The target was the exodeoxyribonuclease 7 small subunit.

Target sequence: MRAPKSFEDGMARLETILSQMQSEETTLSESVKLYAEAASLMEYCHAALEKASLQMEEIDAARSEKADPEAEE

Starting antibody Fv, with heavy and light chains each numbered sequentially: VH: EVQLVQSGAEVKKPGESLKISCKGSGYSFTAGFLGWVRQMPGKGLEWMGMILLVLSETYYSEKFKVQVTISADKSISTAYLQWSSLKASDTAMYYCARTLYFWGEIQVYWGQGTLVTVSS VL: DIVMTQTPLSLSVTPGQPASISCRSSQSLVDSFGINELHWYLQKPGQSPQLLIYEASNRASGVPDRFSGSGSGTDFTLKISRVEAEDVGVYYCMQDLELPGTFGQGTKVEIK

All structures and binding outcomes described here were predicted by computer, and none was measured.

## Design 1: heavy Y101H and light F33L

Heavy Y101H replaced a tyrosine that lay against target K33, A36 and E37, and light F33L replaced a phenylalanine that met target Q20, E30 and L34. Together, the mutations were expected to lower affinity for the target. No reliable bound structure emerged. Both substitutions reduced a broad aromatic surface, which may have weakened packing, but their effects could not be separated. The starting antibody remained the working design.

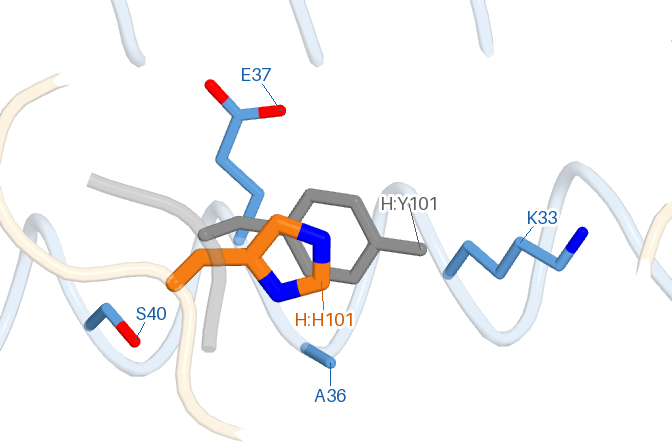
Heavy Y101H is shown with the old side chain in gray, the new one in orange, and target K33, A36, E37 and S40 in blue. Each close-up shows one of several predicted models, with close polar atoms joined by dashes; some don't hold up in repeat predictions, and the text doesn't count them.

## Design 2: heavy W103Y

Heavy W103Y changed a CDR-H3 tryptophan that rested on target A3, P4, D9 and R13. The predicted binding outlook was neutral. Tyrosine kept the contacts with target A3 and P4, exchanged D9 and R13 for Y44, and formed a backbone hydrogen bond to E37. The gains and losses may have balanced, and the mutation was not carried forward.

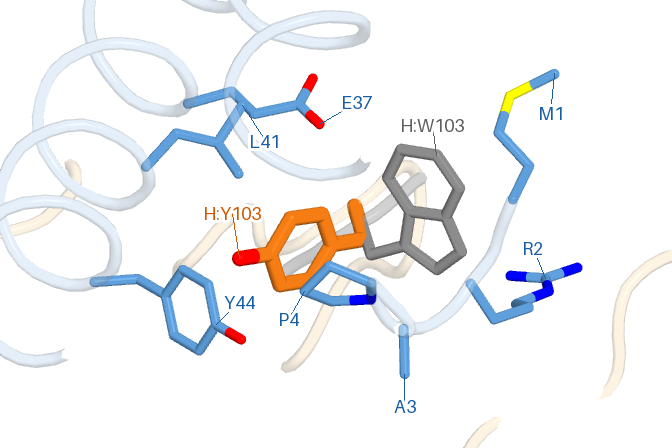
Heavy W103Y is shown with target residues including A3, P4, E37 and Y44.

## Design 3: heavy G32V

Heavy G32V added a branched side chain where a CDR-H1 glycine had only grazed target A36 and S40. Its computed effect on binding was unfavorable. The complex could not be modelled with confidence, and glycine was retained. Valine may have lacked room so close to the target helix, or the loop may have needed a backbone shape that glycine adopts more easily.

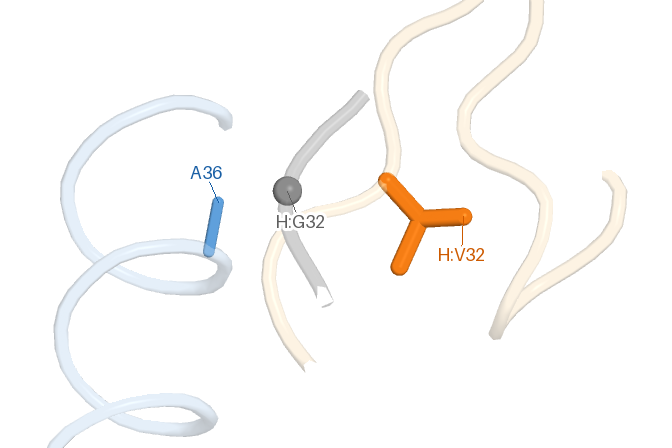
Heavy G32V is shown beside target A36.

## Design 4: heavy L52N and light F33K

Heavy L52N altered a leucine in contact with target V32 and A36, while light F33K altered the ring beside target Q20, E30 and L34. The pair was expected to reduce affinity and was set aside. No dependable binding arrangement was found. Both mutations put polar groups where hydrophobic side chains had met the target, so either could have weakened packing, even though the lysine offered a charge opposite to that of target E30.

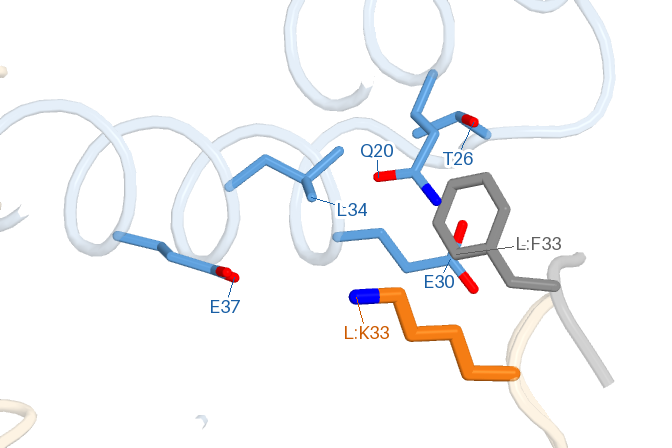
Light F33K is shown with target Q20, T26, E30, L34 and E37.

## Design 5: heavy A31L and light L99I

Heavy A31L enlarged an alanine that scarcely reached target S40, and light L99I reshaped a side chain lying against target S29. The predicted binding outlook was positive, and both mutations entered the working design.

Heavy L31 spread across target A39, S40 and E43, while light I99 stayed against target S29. Heavy F33 also gained contact with target V32 and K33, and heavy Y101 gained a backbone hydrogen bond to target S40. Fuller coverage of the helix by leucine was a plausible explanation, although neither mutation was tested alone.

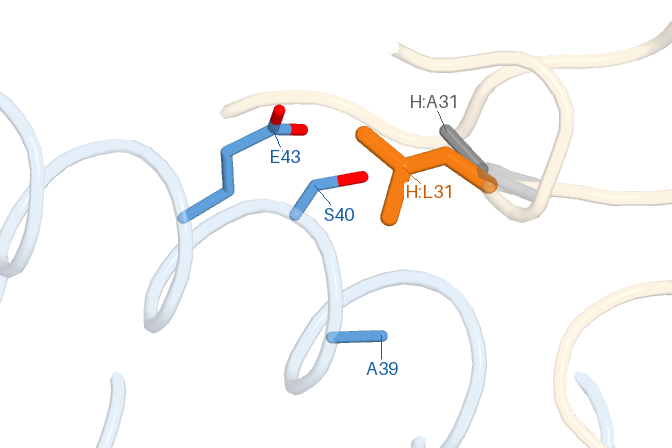
Heavy A31L is shown with target A39, S40 and E43.

## Design 6: heavy G32L and heavy W103F

Heavy G32L replaced the glycine at the edge of target A36. Heavy W103F shrank a ring system that now touched target A3, P4, G10, L41 and Y44. The modelled effect on binding was strongly unfavorable. There was no trustworthy structure to inspect, and neither mutation was kept. Since heavy position 103 had tolerated tyrosine and heavy position 32 had fared poorly with valine, the loss of glycine seemed the likelier cause.

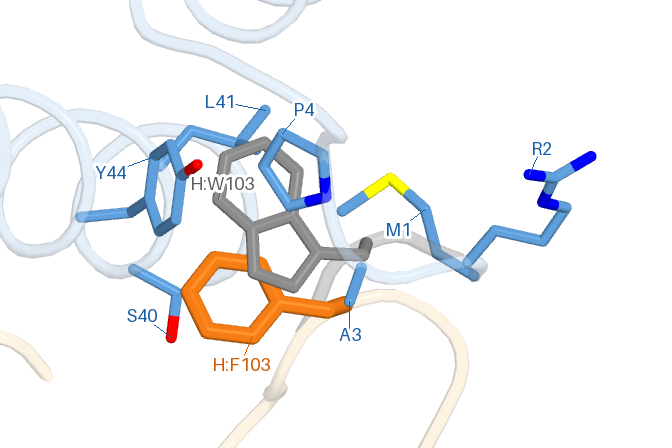
Heavy W103F is shown with target residues including A3, P4, L41 and Y44.

## Design 7: heavy Q107D

Heavy Q107D introduced a negative charge at a CDR-H3 position with no consistent target contact. It was expected to leave affinity essentially intact. The aspartate brushed target R2, heavy E105 formed a salt bridge with that arginine, and heavy F102 met target M1. However, heavy Y101 lost its hydrogen bond to target S40, and heavy W103 lost contact with target L41. These shifts may have cancelled, and the working design was unchanged.

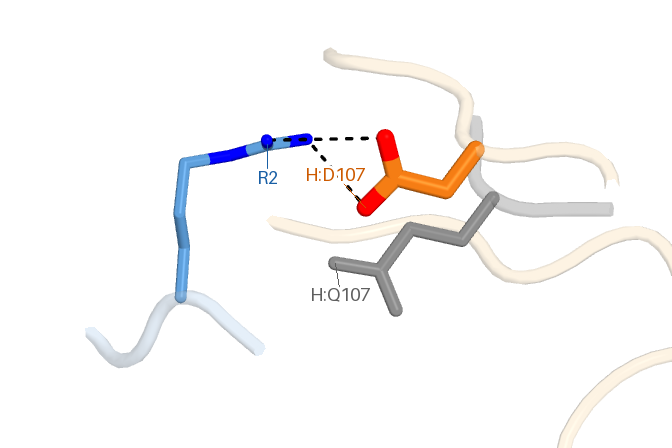
Heavy Q107D is shown beside target R2.

## Design 8: light D31Y and light E55W

Light D31Y removed an aspartate that sat against the similarly charged target E30. Light E55W replaced a glutamate that made no lasting contact. The predicted binding outlook was negative, and the pair was dropped. The antibody could not be placed reliably on the target. Any relief of charge repulsion may have been outweighed by the bulk of one or both new rings.

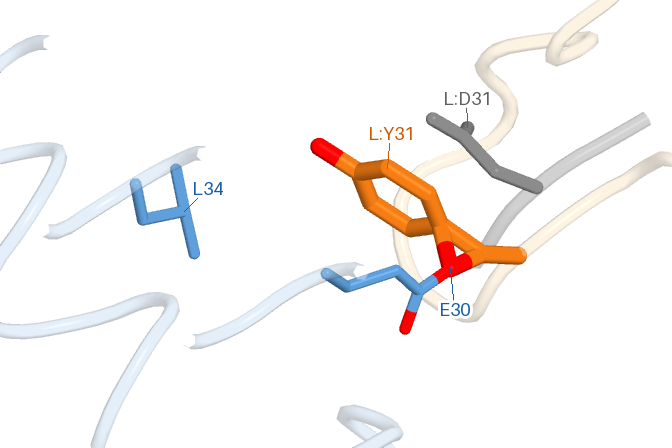
Light D31Y is shown with target E30 and L34.

## Design 9: heavy Y101D and light D96V

Heavy Y101D replaced the tyrosine that covered target K33, A36 and E37 and made a backbone hydrogen bond to S40. Light D96V replaced an aspartate that held target K33 through packing, a salt bridge and a backbone hydrogen bond. The computed effect on binding was severely unfavorable, so neither was adopted.

No convincing complex was obtained. Valine could not form the salt bridge, and the new aspartate would have put negative charge near target E37 in place of a ring. Either change could have contributed.

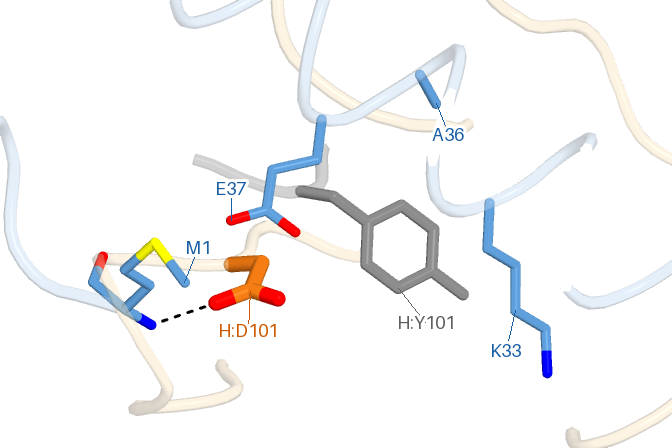
Heavy Y101D is shown with target M1, K33, A36 and E37.

## Design 10: heavy F33L and light E55V

Heavy F33L trimmed a side chain lying on target V32, K33 and A36, and light E55V changed the CDR-L2 glutamate that lacked a steady partner. The mutations were expected to raise affinity greatly, and both joined the working design.

Heavy L33 kept target V32 and A36 but released K33, while light V55 still made no regular contact. Nearby, heavy L52 gained packing against target V32 and Y35, and heavy V54 reached target A39. The smaller leucine may have let CDR-H2 settle closer to the helix, though an indirect contribution from light V55 could not be excluded.

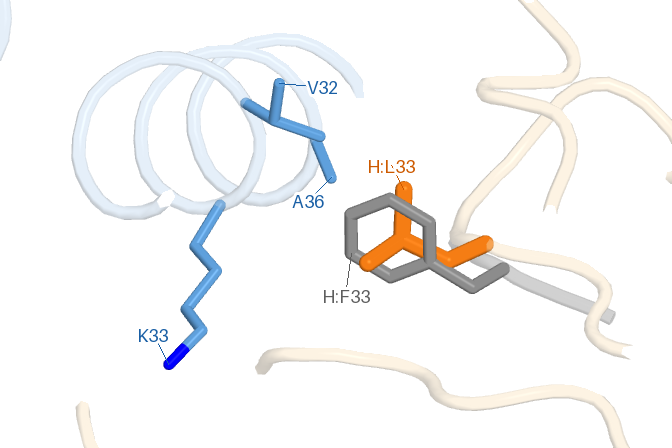
Heavy F33L is shown with target V32, K33 and A36.

## Design 11: heavy L52N

Heavy L52N, this time alone, replaced the leucine seated against target V32, Y35 and A36. The predicted binding outlook was strongly negative, and leucine stayed. Asparagine only skimmed target V32 and Y35, and heavy V54 lost target A39, although heavy Y101 regained its hydrogen bond to target S40. An amide is costly to bury without hydrogen-bonding partners, which probably made it a poor match for this hydrophobic patch.

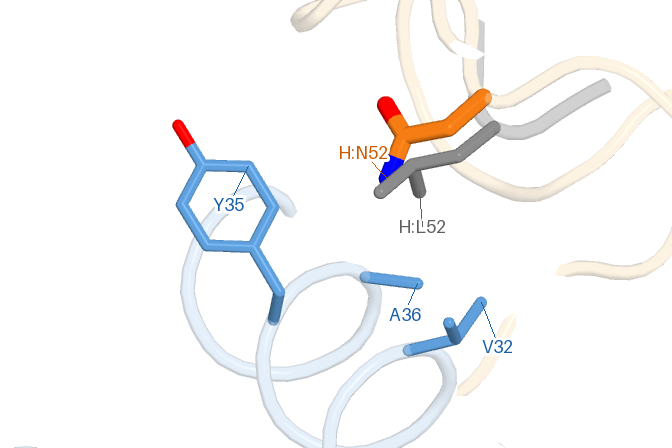
Heavy L52N is shown with target V32, Y35 and A36.

## Design 12: heavy S28Y and heavy L52Y

Heavy S28Y enlarged a serine hydrogen-bonded to target E43, and heavy L52Y enlarged the leucine on target V32, Y35 and A36. The modelled effect on binding was unfavorable, and the working design stood.

Heavy Y28 kept a hydrogen bond to target E43 and also leaned against it. Heavy Y52 touched target Y35 and A36 and bonded to the Y35 backbone, but no longer met V32. Heavy V54 and L55 both lost target Y35, and the valine also lost target A39. The ring at heavy position 52 may have displaced its neighbors, although it was not tested alone.

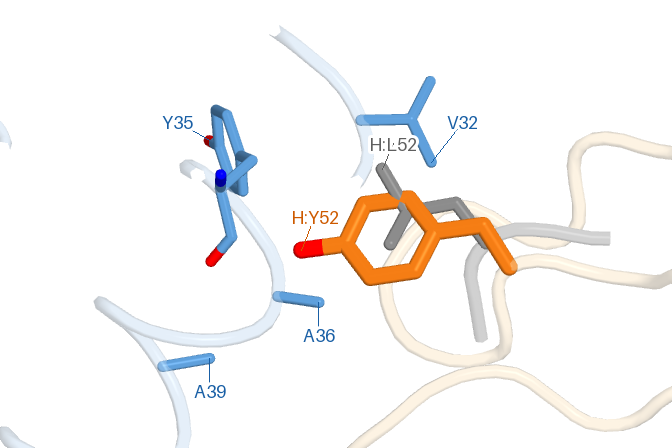
Heavy L52Y is shown with target V32, Y35, A36 and A39.

## Design 13: light L97R

Light L97R changed a CDR-L3 leucine whose backbone was hydrogen-bonded to target S29. Affinity was expected to remain about the same. The hydrogen bond disappeared, and arginine made only glancing contacts with target T27, S29, E30 and K33. It formed no salt bridge with target E30, which may explain why the added charge brought no advantage. The mutation was not retained.

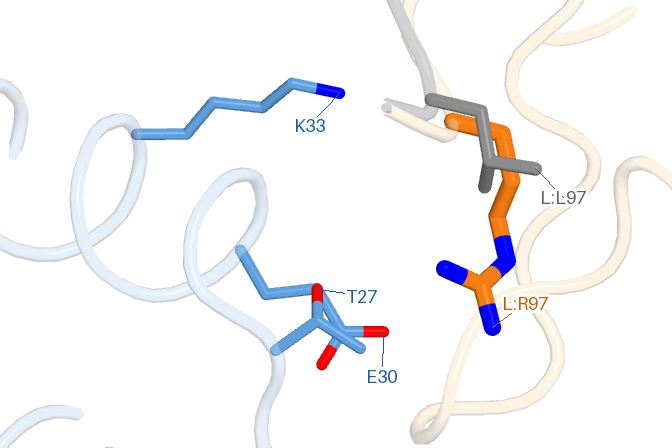
Light L97R is shown with target T27, E30 and K33.

## Design 14: heavy W103A and light E98T

Heavy W103A truncated a tryptophan that by now contacted target D9, G10, L41 and Y44 and made a backbone hydrogen bond to E37. Light E98T changed a residue in marginal contact with target S29. The predicted binding outlook was neutral, and neither was carried forward.

Heavy A103 kept only the backbone bond, light T98 still grazed target S29, and heavy E105 gained a hydrogen bond to the backbone of target R2. The tryptophan ring apparently contributed less than its size suggested, unless the other changes compensated.

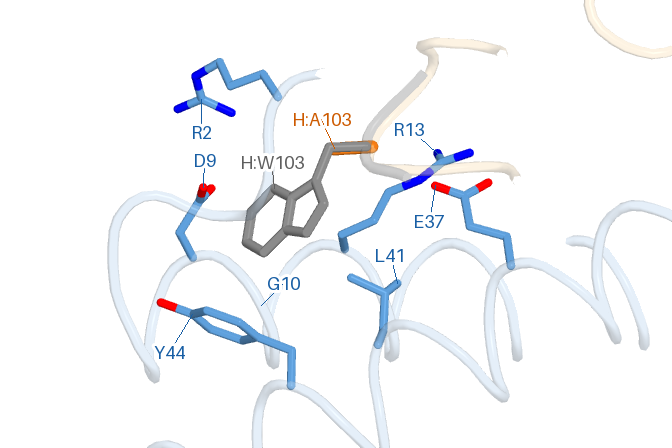
Heavy W103A is shown with target residues including D9, G10, E37, L41 and Y44.

## Design 15: heavy Y27F

Heavy Y27F removed the hydroxyl from a tyrosine that just reached target E43. Its computed effect on binding was essentially null. Phenylalanine made no persistent target contact, suggesting that the original touch had mattered little. The working design kept tyrosine.

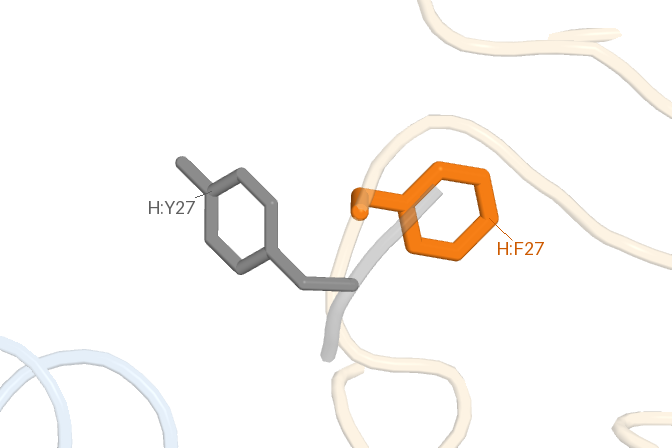
Heavy Y27F is shown with the old binder laid onto the new pose and no target residue close enough to draw.

## Design 16: light E37R

Light E37R reversed the charge of a glutamate that formed a salt bridge with target K33. The mutation was expected to leave affinity roughly intact. Arginine lay against the lysine, but the salt bridge was gone, as was the one from light D96. The contacts did not readily explain this tolerance, though exposed salt bridges often contribute little net energy. Glutamate remained in the working design.

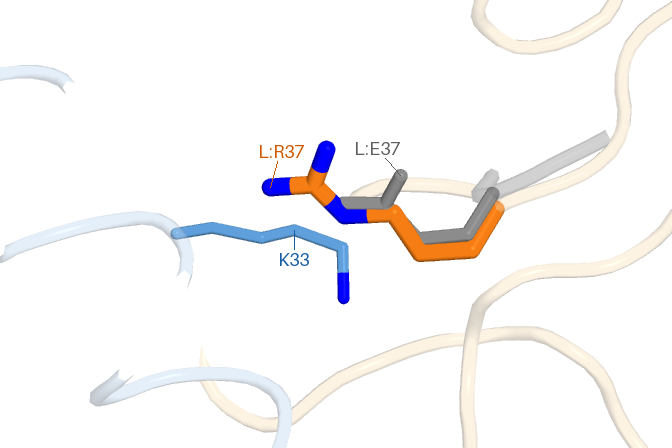
Light E37R is shown beside target K33.

## Design 17: heavy W103L

Heavy W103L put an aliphatic side chain in place of the tryptophan that touched target D9, G10, L41 and Y44 and bonded through its backbone to E37. The predicted binding outlook was positive, and this became the working design.

Leucine preserved the backbone bond and the contacts with target D9 and L41, while trading G10 and Y44 for K5 and R13. Its compact shape may have fitted better between target L41 and the hydrocarbon portions of those charged side chains.

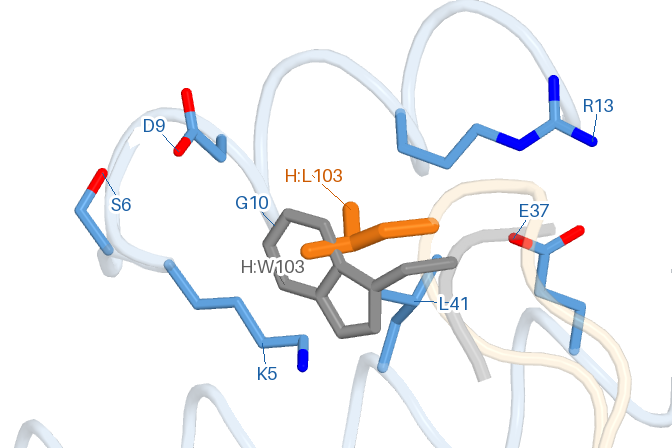
Heavy W103L is shown with target residues including K5, D9, R13, E37 and L41.

## Design 18: heavy L103T and light E98D

Heavy L103T replaced the leucine nestled among target K5, D9, R13 and L41, and light E98D shortened the glutamate that brushed target S29. The modelled effect on binding was unfavorable, and both were discarded.

Heavy T103 retained only the backbone bond to target E37, and neighboring heavy F102 lost target K5, L41 and Y44. Light D98 still touched target S29 faintly. The pattern suggested that leucine had helped to seat this part of CDR-H3, although the two mutations were not separated.

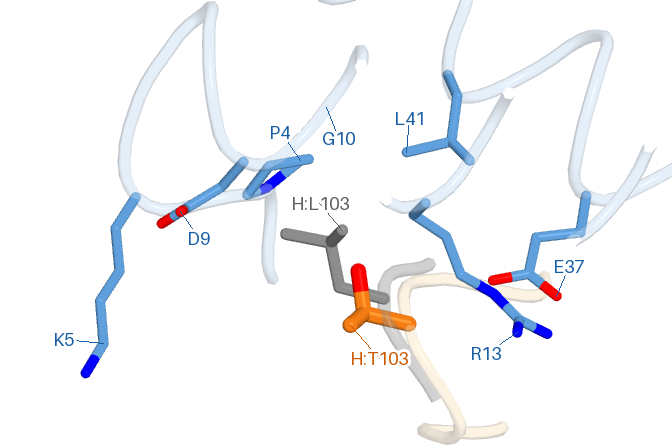
Heavy L103T is shown with target residues including K5, D9, R13, E37 and L41.

## What the predictions favored

Design 17 was the best overall and was predicted to bind far better than the starting antibody, with a confidently modelled interface. It carried heavy A31L, F33L and W103L together with light E55V and L99I.

Final sequence: VH: EVQLVQSGAEVKKPGESLKISCKGSGYSFTLGLLGWVRQMPGKGLEWMGMILLVLSETYYSEKFKVQVTISADKSISTAYLQWSSLKASDTAMYYCARTLYFLGEIQVYWGQGTLVTVSS VL: DIVMTQTPLSLSVTPGQPASISCRSSQSLVDSFGINELHWYLQKPGQSPQLLIYVASNRASGVPDRFSGSGSGTDFTLKISRVEAEDVGVYYCMQDLEIPGTFGQGTKVEIK

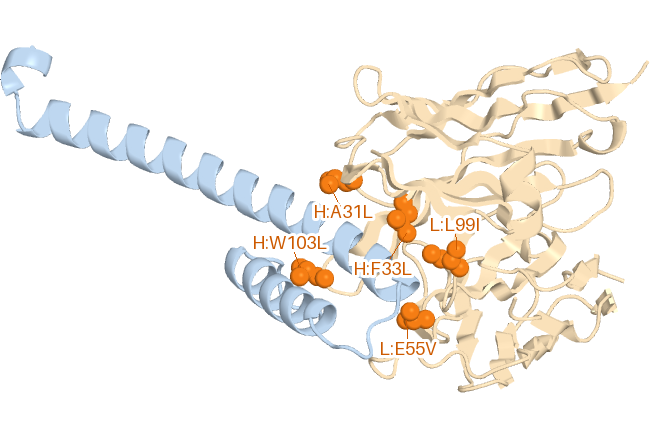
The whole final complex is shown with the target in pale blue, the binder in pale orange, and the side chains that differ from the start as orange spheres.

The predictions favored medium-sized aliphatic side chains along the helical face formed by target V32, Y35, A36 and A39. Leucines at heavy positions 31, 33, 52 and 55 covered it together with heavy V54, flanked by heavy Y59 on target L28 and V32 and by heavy S28 bonded to target E43. Leucine was also preferred at heavy position 103, where it joined the rings of heavy Y101 and F102 in packing against the target, while the backbones of heavy L103 and G104 held target E37.

On the light chain, the favored design kept aromatic F33 against target Q20, T26, E30 and L34, and small polar S32 bonded to target E25 and E30. Light D96, L97 and I99 gathered around target S29. Light E37 and D96 formed salt bridges with target K33, although these appeared dispensable in one design.

The clearest changes to avoid were a polar replacement for heavy L52 and added bulk at heavy G32. Paired mutations also argued, less conclusively, against a large ring at heavy position 52, against large rings at light positions 31 and 55 together, and against replacing heavy Y101 or light F33. Overall, predicted binding was strongest when hydrophobic side chains covered the helix while leaving their neighbors room to reach it.